A tyrosine in a loop of the target, a malectin domain-containing carbohydrate-binding protein from Micromonospora, lay where the heavy and light chains of an antibody Fv met. Every structure and outcome described here came from computation, and none was measured in a laboratory.

Target sequence: MGLRRRQDACHEADIAGTQDDALFRTQRTGETFSYVFKNAPAGTYRIGLDFAEIEKVKAGKRAFDVLAGGKVLLYDHDVQAKVGALTADLNTVIVEHTGGDLKIELRREKGEGDPILNALKVQQDPRL

Starting Fv: VH: QVQLQESGPGLVAPSQSLSITCTVSGFSDTNFGMNWVRQPPGKGLEWLGMIFGDDQEKYNSALKSRLSISKDNSKSQVFLKMNSLHTDDTARYYCARGLTVRRAYWGQGTTLTVSS VL: DIVLTQSPASLSASVGETVTITCRASGNVNGNLAWYQQKQGKSPQLLVYYSKNLADGVPSRFSGSGSGTQYSLKINSLQPDDFGSYYCQHTYMLPQTFGGGTKLEIK

Antibody residues are prefixed H: or L: and numbered sequentially along each chain; unprefixed residues are the target's. The tyrosine, Tyr75, initially packed against H:Met50, H:Phe52, H:Thr100 and L:Gln96. Each step was made from, and compared with, the best design so far, called the reference.

## Step 1

The predicted outcome of H:R102M/L:Y50T was a loss of binding. L:Tyr50 had hydrogen-bonded to the Asp78 backbone and packed against helical Ala81 and Lys82, while H:Arg102 only grazed Ala59. Threonine probably lacked the tyrosine's reach, although the variant gave no reliable model to show it.

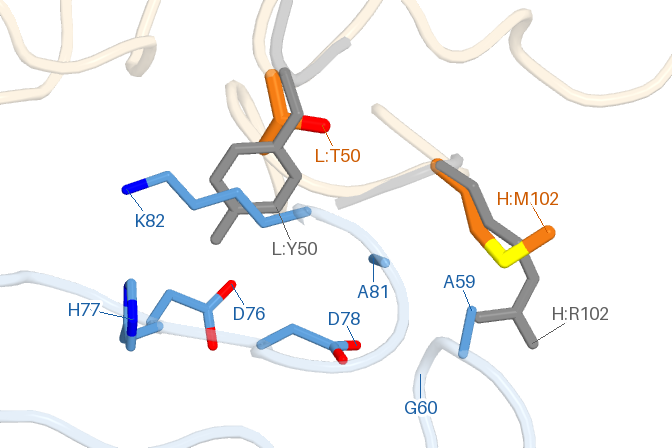
L:Y50T/H:R102M on the earlier pose near Ala59, Asp78 and Lys82, with old side chains gray, new ones orange and target residues blue. Dashes in these pictures mark polar contacts in a single prediction; the text counts only contacts that most of the models share.

## Step 2

Under H:G98R/L:Y49T/L:Y50F/L:Y92H, the interface was predicted to weaken, and its geometry became uncertain. The replacements removed a ring from Ala81, the hydroxyl facing Asp78 and the tyrosine covering Leu74 and Val93, and put positive charge near Lys110. Any could have contributed.

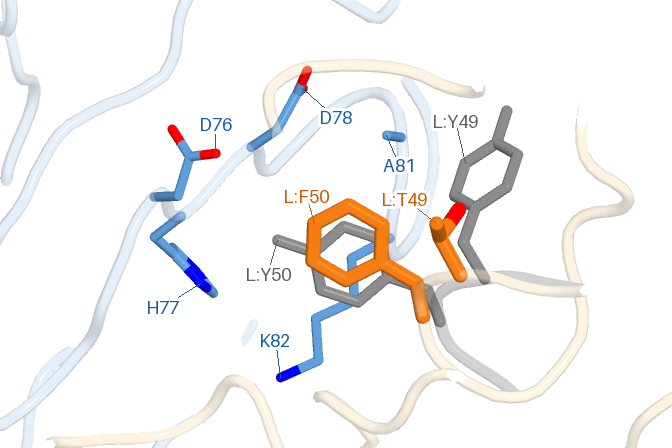
L:Y50F/L:Y49T beside Asp78, Ala81 and Lys82.

## Step 3

The H:G53A/H:K58R/L:Y49F/L:Y50P variant was expected to lose affinity. It could not be placed dependably. Proline offered neither the aromatic face nor the hydroxyl of L:Tyr50, but H:Lys58, which had hydrogen-bonded to the Gly70 backbone, was among the other residues changed.

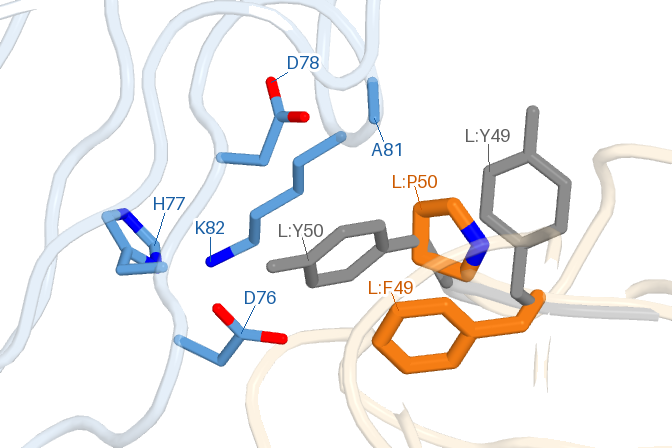
L:Y50P/L:Y49F on the earlier pose near Asp78, Ala81 and Lys82.

## Step 4

H:K58L/L:N30L was modelled as binding more weakly than the reference, with no settled arrangement. Leucine could not reproduce the lysine's hydrogen bond to Gly70. L:Asn30 had bonded to Lys82 through its backbone, which leucine retained, so its role was less clear.

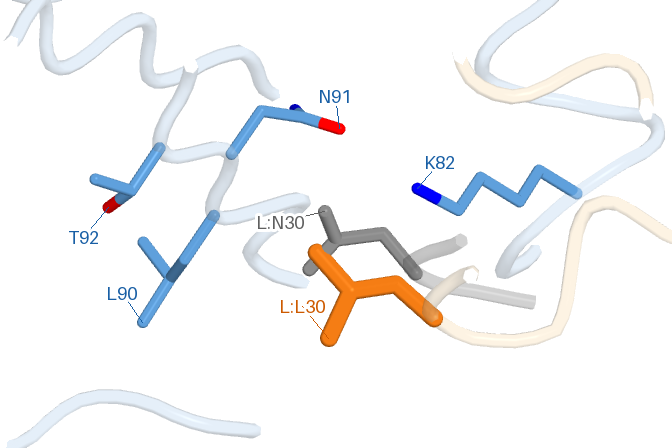
L:N30L near Lys82, Asn91 and Thr92.

## Step 5

For H:T100N/L:N32H/L:Y50E/L:Q96L, the computed outcome was a loss of binding, without a trustworthy structure. H:Thr100 and L:Gln96 had flanked Tyr75, the threonine also hydrogen-bonding to Asp76. Glutamate at L:50 may additionally have been repelled by Asp78.

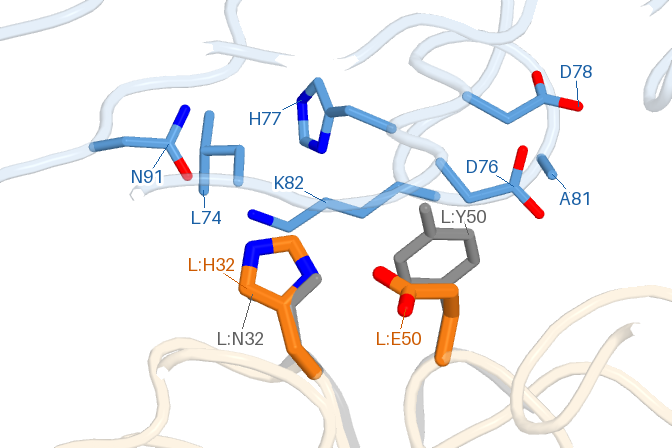
L:Y50E/L:N32H on the earlier pose near His77, Asp78 and Lys82.

## Step 6

With H:R102W/L:N53E, a weaker interface was predicted. L:Asn53 had hydrogen-bonded to the Ala81 backbone, and tryptophan added bulk beside Ala59. No convincing complex emerged to distinguish the effects, and the starting design remained the reference.

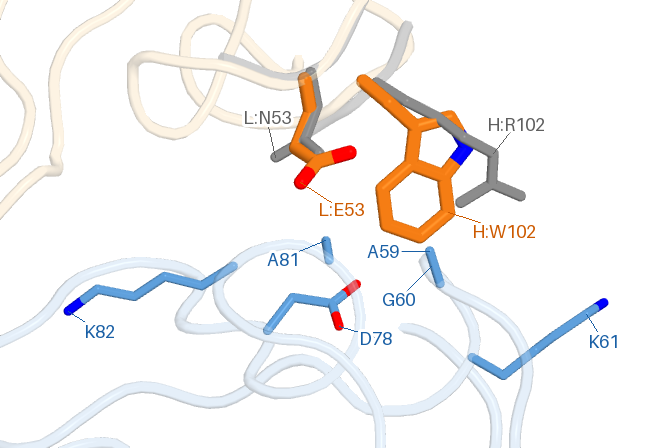
H:R102W/L:N53E on the earlier pose near Ala59, Ala81 and Lys82.

## Step 7

The H:G33I/H:G53R variant was predicted to gain greatly in affinity, and became the reference. The glycines had offered almost no contact. Now H:Ile33 packed against Asp76, while H:Arg53 formed salt bridges with Asp76, Glu109 and Glu112 and lay against Lys110.

A long cation among clustered carboxylates was a plausible source of the gain, though neither replacement was tested alone. Elsewhere, L:Met93 gained packing on Leu73, while H:Asp54 lost its salt bridge to Arg107.

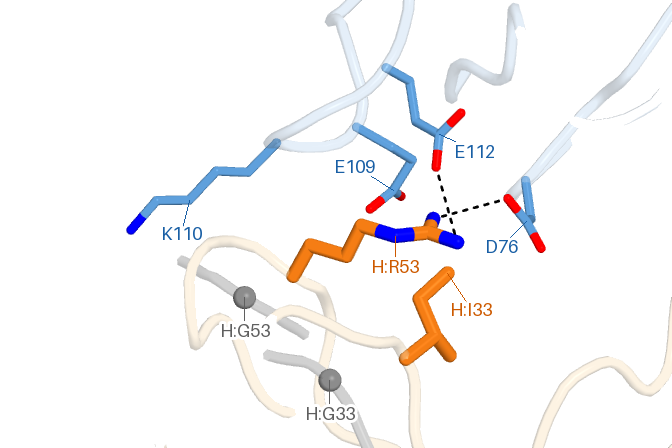
H:G53R/H:G33I beside Asp76, Glu109, Lys110 and Glu112.

## Step 8

Against this reference, H:F52L/L:L94I was computed to bind more weakly. H:Phe52 had packed on Asp65 and Tyr75, whereas leucine met Val72 instead. L:Leu94 had covered Val72 and Tyr75, but isoleucine merely brushed Val72. Both replacements thus uncovered Tyr75, suggesting that shape mattered as well as hydrophobicity.

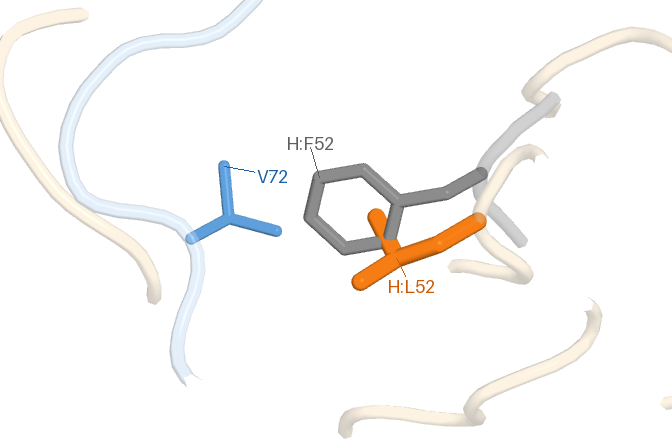
H:F52L beside Val72, with the old binder laid onto the new pose.

## Step 9

The expected result of H:R53Y/L:L94V was a large loss of binding, and the complex was left undefined. Neutral tyrosine could not form the arginine's salt bridges, and valine shortened the side chain facing Val72 and Tyr75. Either could have been costly.

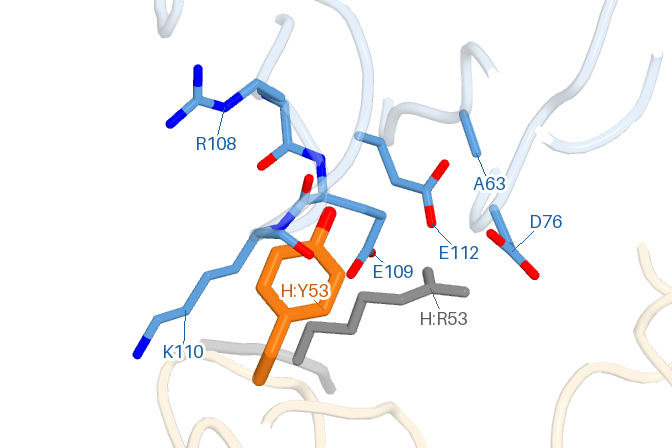
H:R53Y on the earlier pose among Asp76, Glu109 and Glu112.

## Step 10

Under H:F52T/H:T100Y/L:Y49F/L:Q96V, the modelled interface became far weaker and had no dependable geometry. The Tyr75 loop probably suffered from several sides: the H:Phe52 ring was removed, valine could not replace the hydrogen bond from L:Gln96 to Tyr75, and a bulky residue displaced the threonine bonded to Asp76.

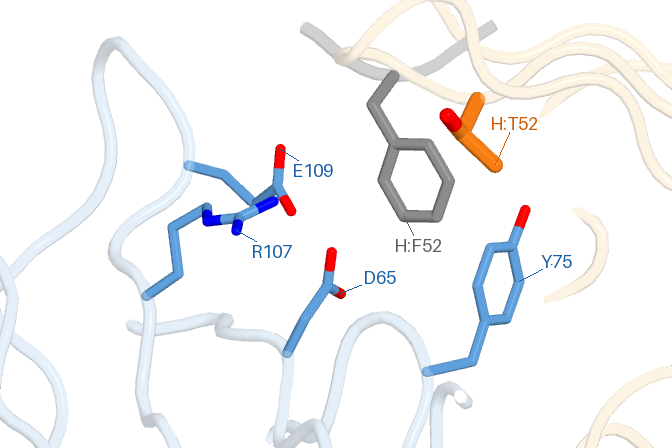
H:F52T near Asp65, Tyr75 and Arg107.

## Step 11

The L:N30Y/L:L94F variant was predicted to lose much of its affinity. L:Asn30 had fitted against Asn91 and hydrogen-bonded to Lys82 and the Thr92 backbone; L:Leu94 had rested on Val72 and Tyr75. Rings may have fitted these places poorly, but no credible structure was obtained.

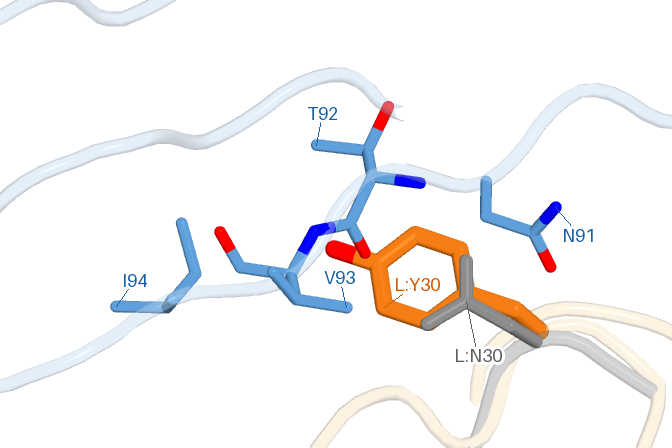
L:N30Y on the earlier pose near Asn91, Thr92 and Val93.

## Step 12

L:Y50D was expected to bind far more weakly than the reference. It gave no reliable complex, but it isolated the position. Aspartate lacked a ring for Ala81 and Lys82 and a long donor for the Asp78 backbone. Charge repulsion was possible, although loss of the tyrosine itself better fitted the setbacks that also accompanied threonine, phenylalanine, proline and glutamate.

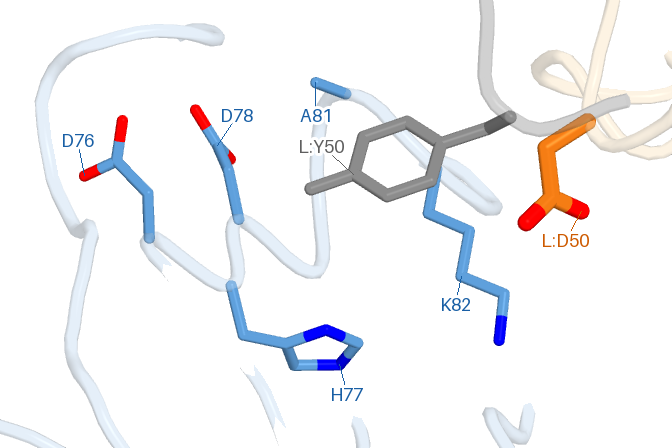
L:Y50D near Asp78, Ala81 and Lys82.

## Step 13

The computed outcome of L:T91Y was a gain in binding, and it was carried forward. Local contacts did not explain this, since threonine had packed on Tyr75 and the new ring hardly reached it. The effect may have been indirect: H:Phe52 regained Val72, H:Asp54 recovered its salt bridge to Arg107, and L:Asn30 bonded to the Leu90 backbone, although H:Ile33 lost Asp76.

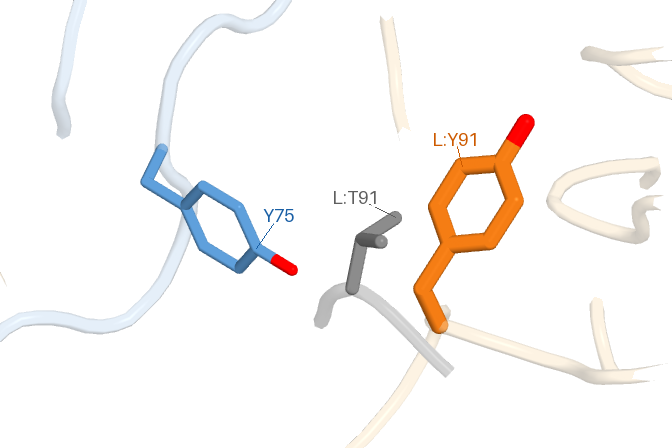
L:T91Y beside Tyr75.

## Step 14

Under H:Q56M/H:G98V/H:V101Q/L:Y92I, the interface was predicted to strengthen, making this the reference. H:Met56 gave up glutamine's hydrogen bonds to the Gly70 and Val72 backbones for packing on Leu67. L:Ile92 similarly traded contacts with Asn91 and Thr92 for Leu74 and Val93.

H:Gln101 bonded to the Tyr75 backbone where valine had made no lasting contact, and H:Val98 just reached Asp76. Matching nonpolar side chains to nonpolar strand residues probably helped, but the credit could not be divided.

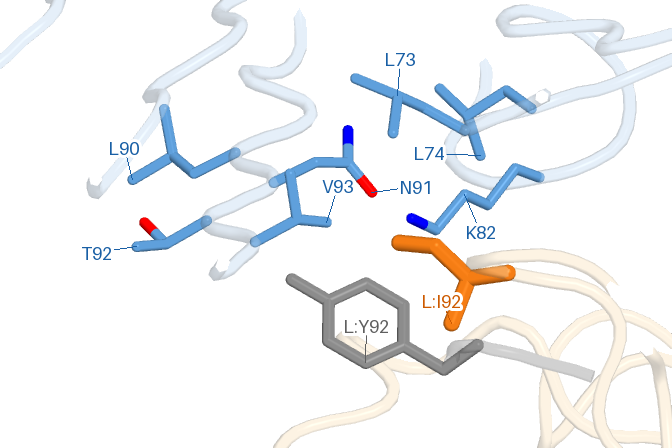
L:Y92I near Leu74, Asn91, Thr92 and Val93.

## Step 15

The H:T100S/L:N53K variant was predicted to keep about the affinity of the reference, and was not adopted. Serine preserved threonine's backbone hydrogen bond to Asp76 and packing on Asp78, but lost Gly60. Lysine gave up asparagine's bonds to the Ala81 and Lys82 backbones, which were apparently dispensable here.

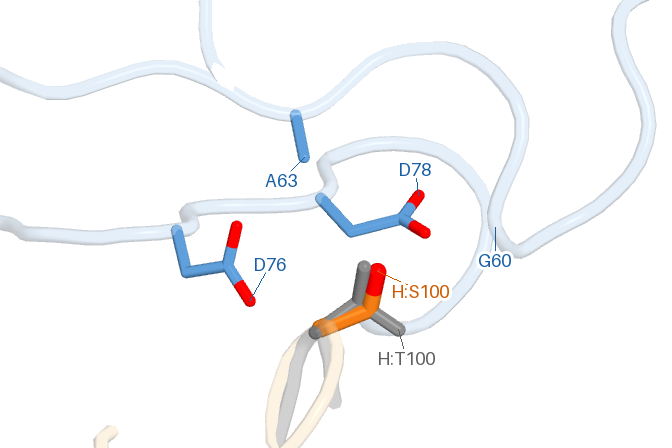
H:T100S near Gly60, Asp76 and Asp78.

## What the predictions favored

The best design came from step 14 and carried H:G33I/H:G53R/H:Q56M/H:G98V/H:V101Q/L:T91Y/L:Y92I. Its predicted binding far exceeded that of the start, and its interface was modelled with confidence.

Final Fv: VH: QVQLQESGPGLVAPSQSLSITCTVSGFSDTNFIMNWVRQPPGKGLEWLGMIFRDDMEKYNSALKSRLSISKDNSKSQVFLKMNSLHTDDTARYYCARVLTQRRAYWGQGTTLTVSS VL: DIVLTQSPASLSASVGETVTITCRASGNVNGNLAWYQQKQGKSPQLLVYYSKNLADGVPSRFSGSGSGTQYSLKINSLQPDDFGSYYCQHYIMLPQTFGGGTKLEIK

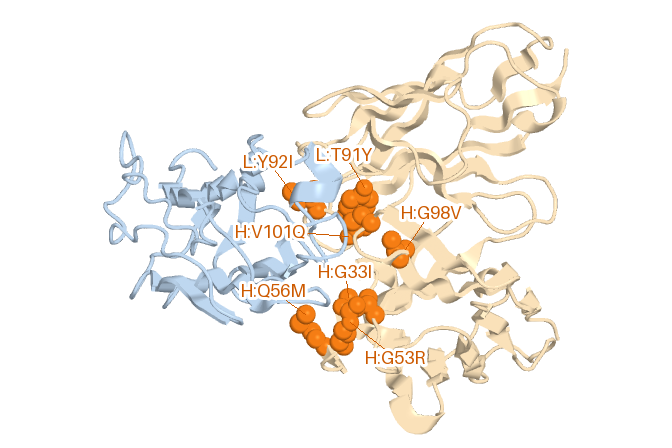
The final complex, with the target pale blue, the binder pale orange and side chains differing from the start as orange spheres.

The predictions favored enclosing Tyr75 with H:Met50, H:Phe52, L:Tyr91 and L:Leu94, while glutamines at L:96 and H:101 supplied hydrogen bonds. They favored arginine at H:53 for Asp76 and Glu109, supported by H:Ile33, and aspartate at H:54 for Arg107. Tyrosine at L:50, spanning Asp78, Ala81 and Lys82, had the clearest individual support. The strands suited aliphatic residues at H:56 and L:92 to L:94, with polar L:Asn30 alongside and a small hydroxyl residue at H:100 by the Tyr75 loop.

The changes to avoid were replacing L:Tyr50 and, on evidence from combined replacements only, removing the H:53 charge, shrinking H:Phe52, reshaping L:Leu94, enlarging H:Thr100 or making L:Asn30 or L:Gln96 hydrophobic.